Biochemist: The binder is a nanobody, and the target is an ArsC family transcriptional regulator from Chlamydiia.

Target: MKLYVYDKCSTCKKAISFLKRIECEVIIENIKKNPPTEDELFAMLTFFNGNKKKLINTSGLLYKELNLKEKIETMETKELISLLSKNGMLIKRPFLISQNRGLVGFKEEEWQQFFKPKLRP

Starting nanobody: QVQLQESGGGLVQAGGSLRLSCAASERISSFKVMGWFRQAPGREREFLAQIRISNGGTYYAESVKDRTTISRDNAKNTVYLEMNNLNADDTGIYFCAAAYVITSGDESFYDYWGQGTQVTVSS

This is the structural model for those sequences.
Amino acid sequence: MKLYVYDKCSTCKKAISFLKRIECEVIIENIKKNPPTEDELFAMLTFFNGNKKKLINTSGLLYKELNLKEKIETMETKELISLLSKNGMLIKRPFLISQNRGLVGFKEEEWQQFFKPKLRP
Amino acid sequence: QVQLQESGGGLVQAGGSLRLSCAASERISSFKVMGWFRQAPGREREFLAQIRISNGGTYYAESVKDRTTISRDNAKNTVYLEMNNLNADDTGIYFCAAAYVITSGDESFYDYWGQGTQVTVSS
Repeated sequence: MKLYVYDKCSTCKKAISFLKRIECEVIIENIKKNPPTEDELFAMLTFFNGNKKKLINTSGLLYKELNLKEKIETMETKELISLLSKNGMLIKRPFLISQNRGLVGFKEEEWQQFFKPKLRP
Repeated sequence: QVQLQESGGGLVQAGGSLRLSCAASERISSFKVMGWFRQAPGREREFLAQIRISNGGTYYAESVKDRTTISRDNAKNTVYLEMNNLNADDTGIYFCAAAYVITSGDESFYDYWGQGTQVTVSS
């Protein structure tokens, strides 16, 4: 399991603290220096049923400079994935990914549900 | 409250080897990883090597992986760095660091740092 974060991001620090509390072993990556790979980004997009907006940091400067709000609906998936893999600050963070599931952003309740054991009948 | 103390620095001849030690004030099994970094004057600190304390798994910076070994001795609460075939570019302050998370060598995720030990490579 990998967690992509920005080291100056307070929300990312909350995610790291959450994982420490539940003793979850993850590999931490700097999302700016080592963004998620194209394969990881495709996987995350699949986990969110193709919802491109879920992967994108819409509050960042680069999002505005590239005018992505107007382009994202018509941009091909492969083109978007390539753009994100080269520009880690465009990617919504924290970015938590494993082989079969993932999360973007940090909300305590959402993360608790993600790590909650399956309920038994 | 964790203290890390590096030792084994000093003057080394070009082509020679260094062996540094980092002693921790607590059991090193409390960390996920320990690593070594270095800083030449006027340059940014650079990652050299990291070891996962639980299983001894190692990770090296590409620039030094062919001549560098990181190891640990849990009983002595100590991590070691060996580097061979030294040259003038290896001169700098060498830092030991420890982290509660596993990282791929990014210094911003290391929690504790030693004071550093000077290594000077002469011709």

How does it sit?

Structural biologist: All structures and binding effects here are predictions, made by evaluating computer-generated interfaces rather than by measurement. Numbering runs sequentially along each chain, without an antibody scheme. The binder's CDR3 lies along the target strand from I27 to N30, with V101 and F109 providing nonpolar packing. Binder K32 in CDR1 and R52 in CDR2 form salt bridges with target E25.

Biochemist: The first candidate combines R52K and I102P. R52 pairs with target E25, while I102 packs against E25 and makes a backbone hydrogen bond with I28. What happens?

Structural biologist: The modelled interaction gets weaker, and no reliable pose emerges. Proline lacks an amide hydrogen and may disturb the backbone pairing, though lysine's shorter reach could also matter.

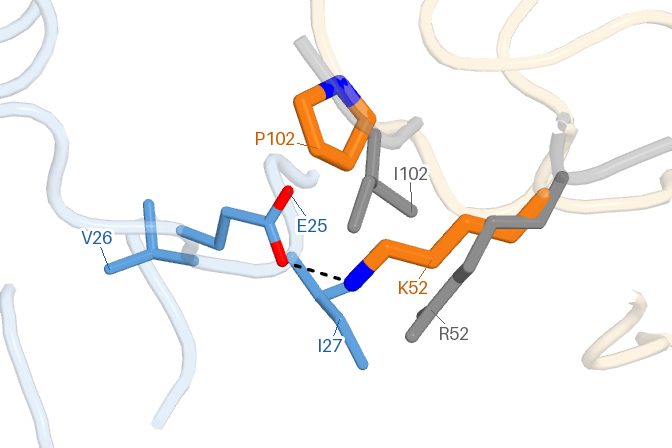
Binder I102P and R52K near target E25, V26 and I27, with old side chains gray, new ones orange and target residues blue. In every panel, a dashed line is a polar contact in that particular model; the text counts only contacts that most of the models share.

Biochemist: What about S54R, in CDR2, where serine has no consistent target contact?

Structural biologist: Predicted binding is essentially unchanged, so the starting design remains the running best. The arginine forms a salt bridge with target E25, perhaps adding little because that carboxylate already has positive partners.

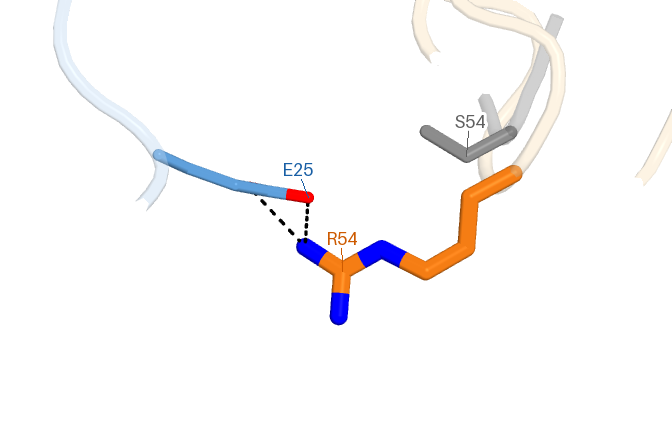
Binder S54R beside target E25.

Biochemist: Next come I102A and D106S. I102 lies along the strand, and D106 hydrogen-bonds to target N30 and pairs with K33.

Structural biologist: Together they weaken the modelled interaction and leave the placement uncertain. Alanine offers less packing surface and serine cannot form a salt bridge, so either could be responsible.

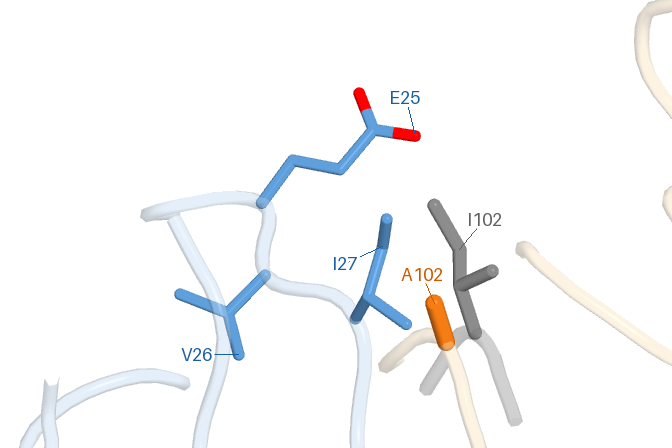
Binder I102A near target E25, V26 and I27.

Biochemist: And V101I with S104N? V101 rests against target K20 and I28, and S104 hydrogen-bonds to E29.

Structural biologist: This candidate is predicted to bind more weakly, with no dependable pose. Asparagine may be too long to reproduce serine's hydrogen bond, but I can't separate that from the isoleucine's effect.

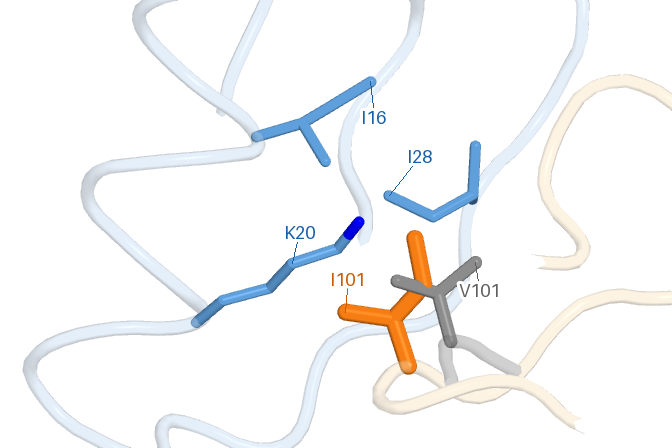
Binder V101I near target I16, K20 and I28.

Biochemist: Suppose V101I, at that K20 and I28 contact, comes instead with I102S, replacing the side chain against target E25.

Structural biologist: Again the modelled interaction weakens, and the binder's position is unclear. V101I is common to both candidates, which raises suspicion, but it is never seen alone.

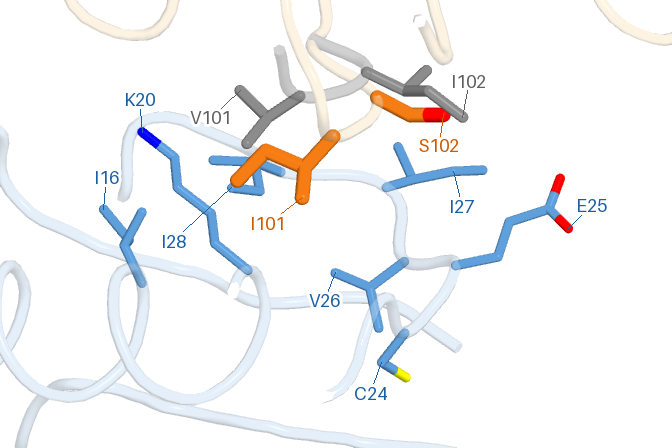
Binder V101I and I102S near target I16, K20 and C24 through I28.

Biochemist: How about T103V and S108D? T103 only grazes target I28, and S108 sits against D7.

Structural biologist: The computed interaction is weaker, without a settled pose. An aspartate beside target D7 would bring like charges together, a plausible cause, although the valine may contribute.

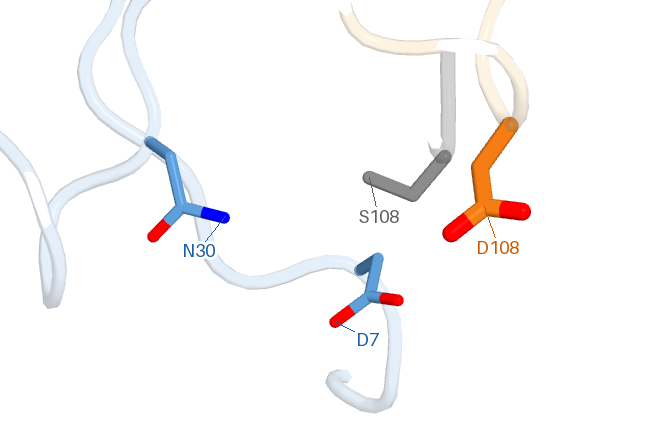
Binder S108D near target D7 and N30.

Biochemist: F109Y adds just a hydroxyl to the ring that packs against target V5, D7, I28, E29 and N30. What does that do?

Structural biologist: That alone weakens the modelled interaction. No trustworthy pose results, but I suspect the site has no room, or no hydrogen-bonding partner, for the hydroxyl.

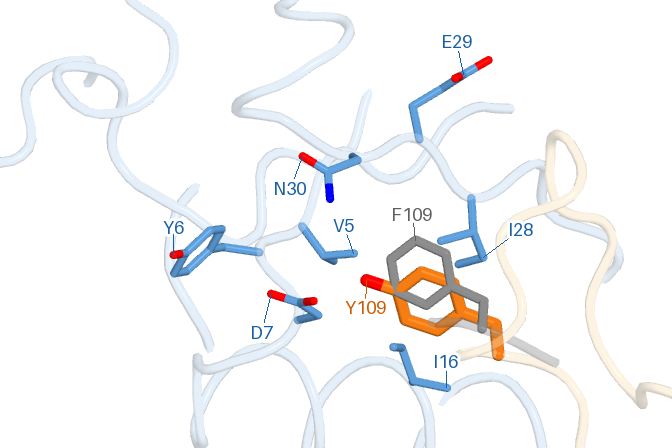
Binder F109Y among target V5, Y6, D7, I16, I28, E29 and N30.

Biochemist: What does V101F do to the contact with target K20 and I28?

Structural biologist: The modelled interaction gets stronger, making this the running best. The ring keeps those neighbors and also reaches target I16, L19 and V26, while binder F109 loses its contact with D7. Phenylalanine probably fills a nonpolar patch between helix and strand that valine only partly covers.

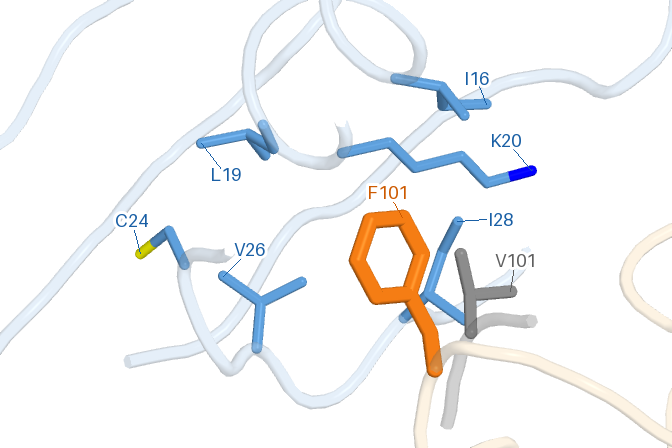
Binder V101F among target I16, L19, K20, C24, V26 and I28.

Biochemist: From there, consider F101V with I102L. F101 covers that patch, and I102 now packs against target I27, still backbone-bonded to I28.

Structural biologist: Predicted binding weakens, and the pose becomes doubtful. Giving up the ring could be explanation enough, so this says little about leucine.

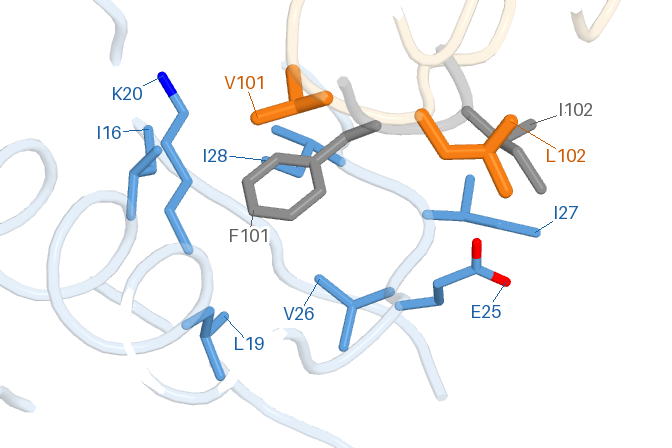
Binder F101V and I102L near target I16, L19, K20 and E25 through I28.

Biochemist: Next are S108H and F109W. S108 touches target D7, and F109 lies against V5, I28, E29 and N30.

Structural biologist: The modelled interaction gets much weaker, with no clear placement. Enlarging adjacent side chains may overcrowd this end of the interface.

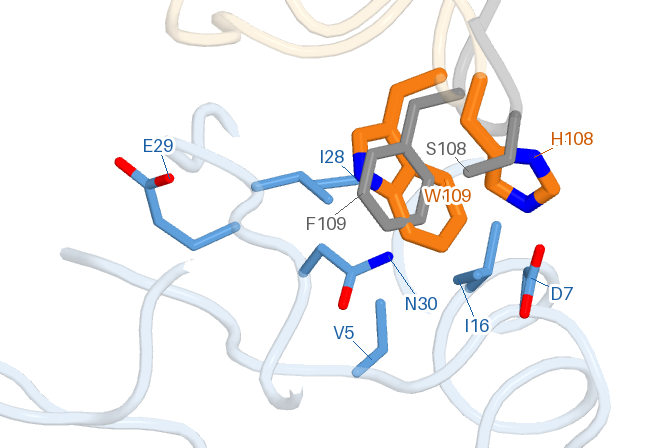
Binder F109W and S108H near target V5, D7, I16, I28, E29 and N30.

Biochemist: And F101K with F109W, changing the rings on either side of target I28?

Structural biologist: There is a large drop in predicted binding, and no convincing pose. Lysine would put a charge on a nonpolar patch, close to the positive target K20, and tryptophan may again be too bulky.

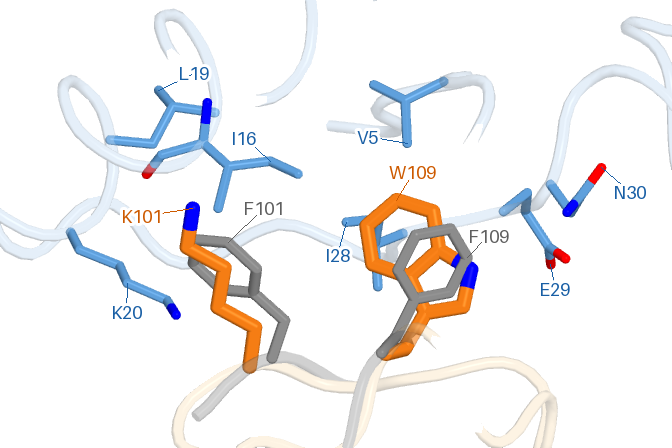
Binder F109W and F101K, laid onto the earlier design's pose, near target V5, I16, L19, K20, I28, E29 and N30.

Biochemist: Then T103N and S108A, where threonine brushes target I28 and serine meets D7?

Structural biologist: The modelled interaction becomes much stronger, and both substitutions join F101 in the running best. N103 still only brushes I28, and A108 still packs against D7, so the contacts don't explain the gain. The loop's shape may benefit, but neither substitution can take the credit alone.

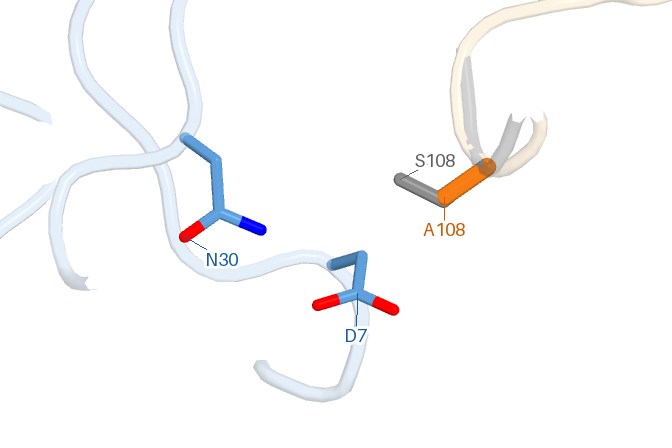
Binder S108A near target D7 and N30.

Biochemist: On that design, what about S54R and I102Q? S54 has no lasting contact, and I102 touches target I27 and bonds to I28.

Structural biologist: The computed interaction holds about level, so neither is kept. R54 finds no regular partner, and binder K32 stops packing against target E25. Q102 preserves both the I27 packing and the backbone bond. That suggests the position can accept a polar side chain long enough to lie against I27.

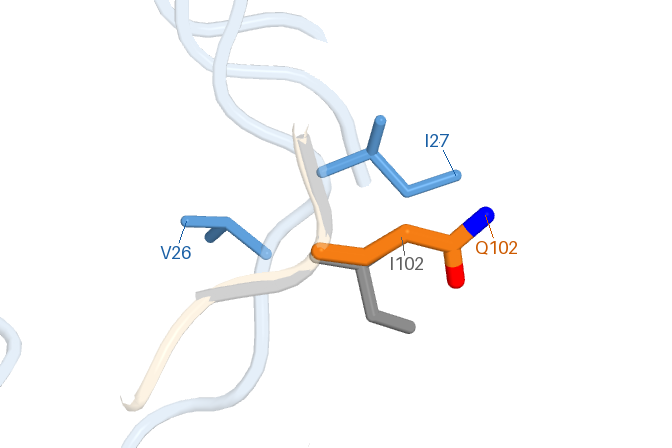
Binder I102Q near target V26 and I27.

Biochemist: Now K32G and N103L. K32 packs against target E25 and forms a salt bridge with it, while N103 skims I28.

Structural biologist: This pair greatly weakens the modelled interaction, and the pose is unresolved. Glycine removes the charge pair and may loosen CDR1, while leucine could undo whatever asparagine contributes.

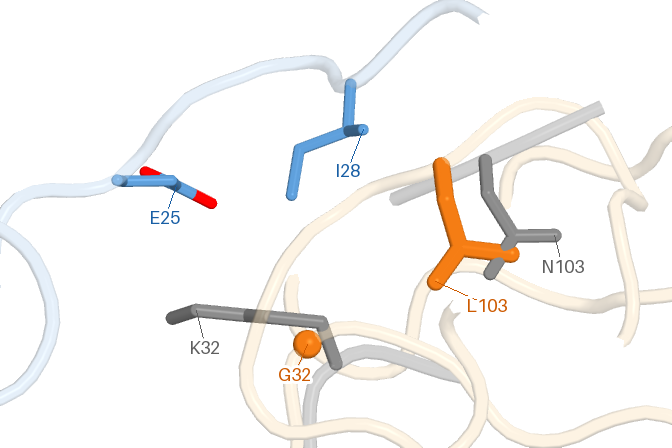
Binder K32G and N103L near target E25 and I28.

Biochemist: What about Y100F with D106V? Y100 leans on target K20, and D106 engages N30 and K33.

Structural biologist: Predicted binding is far weaker, with no firm placement. Valine can make neither of aspartate's polar contacts, so it is my main suspect, though losing tyrosine's hydroxyl may also matter.

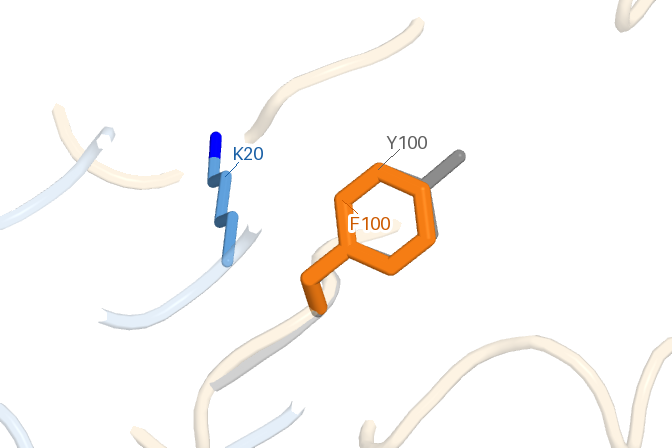
Binder Y100F beside target K20.

Biochemist: And K32H with F109W, altering the partner of target E25 and the ring against V5 and the strand?

Structural biologist: The modelled interaction weakens sharply, and no pose stands out. Histidine is shorter than lysine and mostly uncharged, so it probably pairs poorly with E25. Tryptophan has now accompanied large losses with three different partners, which implicates it without isolating it.

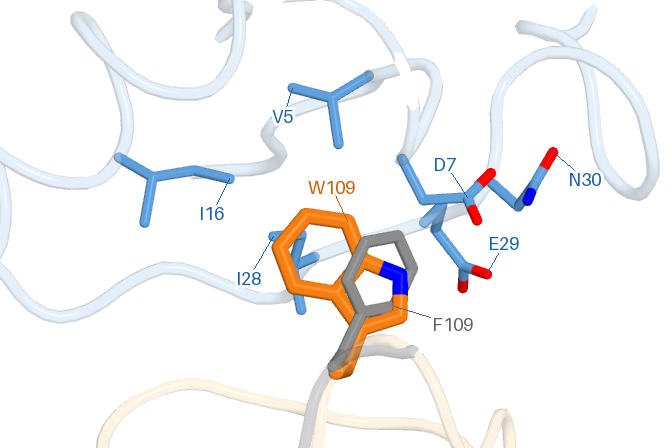
Binder F109W, laid onto the earlier design's pose, near target V5, D7, I16, I28, E29 and N30.

Biochemist: How does S54R fare with Y100V? Serine still has no stable contact, and tyrosine rests on target K20.

Structural biologist: The modelled interaction strengthens, and both are carried forward. V100 still packs against K20, and R54 has no persistent contact. Since S54R made little difference earlier, valine is the likelier source, perhaps by favoring an extended backbone, but the contacts offer no explanation.

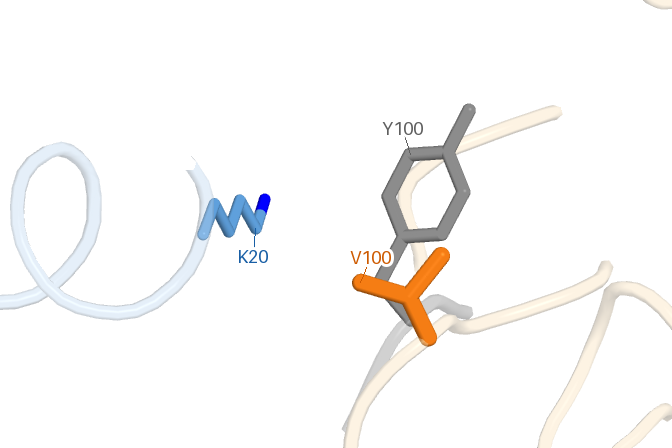
Binder Y100V beside target K20.

Biochemist: Which design is best overall?

Structural biologist: That last candidate, carrying S54R, Y100V, V101F, T103N and S108A. Its modelled interaction is much stronger than the starting design's, and confidence in its interface is moderate.

Final nanobody: QVQLQESGGGLVQAGGSLRLSCAASERISSFKVMGWFRQAPGREREFLAQIRIRNGGTYYAESVKDRTTISRDNAKNTVYLEMNNLNADDTGIYFCAAAVFINSGDEAFYDYWGQGTQVTVSS

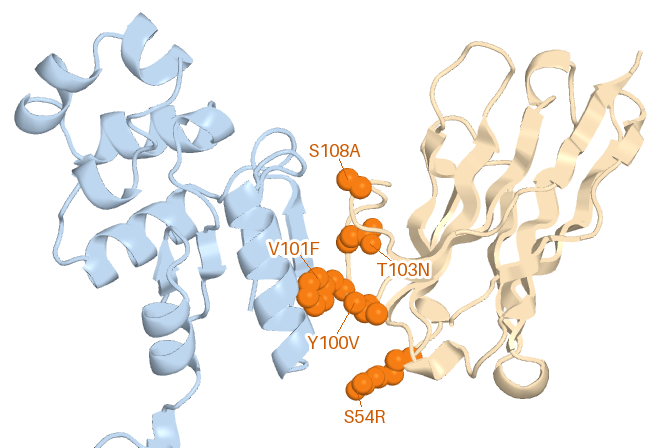
The final complex, with the target pale blue, the binder pale orange and side chains that differ from the start as orange spheres.

Biochemist: So what does this target want from a binder?

Structural biologist: The predictions favor a CDR3 that hydrogen-bonds through the backbone of binder 102 to target I28, with a phenylalanine on either side. Binder F101 covers target L19, K20, V26 and I28, while F109 meets V5 and I28 through N30. Isoleucine suits position 102, and glutamine appears tolerated.

Around that core, the favored design pairs binder K32 with target E25, S104 with E29, D106 with N30 and K33, and D111 with K20. It has small side chains at the edges, V100 against target K20 and A108 against D7, along with N103, though their individual contributions are unresolved.

The predictions argue against tyrosine at binder 109 and a return to valine at 101. More tentatively, since these come from paired substitutions, they disfavor tryptophan at 109, lysine or isoleucine at 101, proline or very small residues at 102, acidic or bulky residues at 108, and removing the charge at 32 or 106.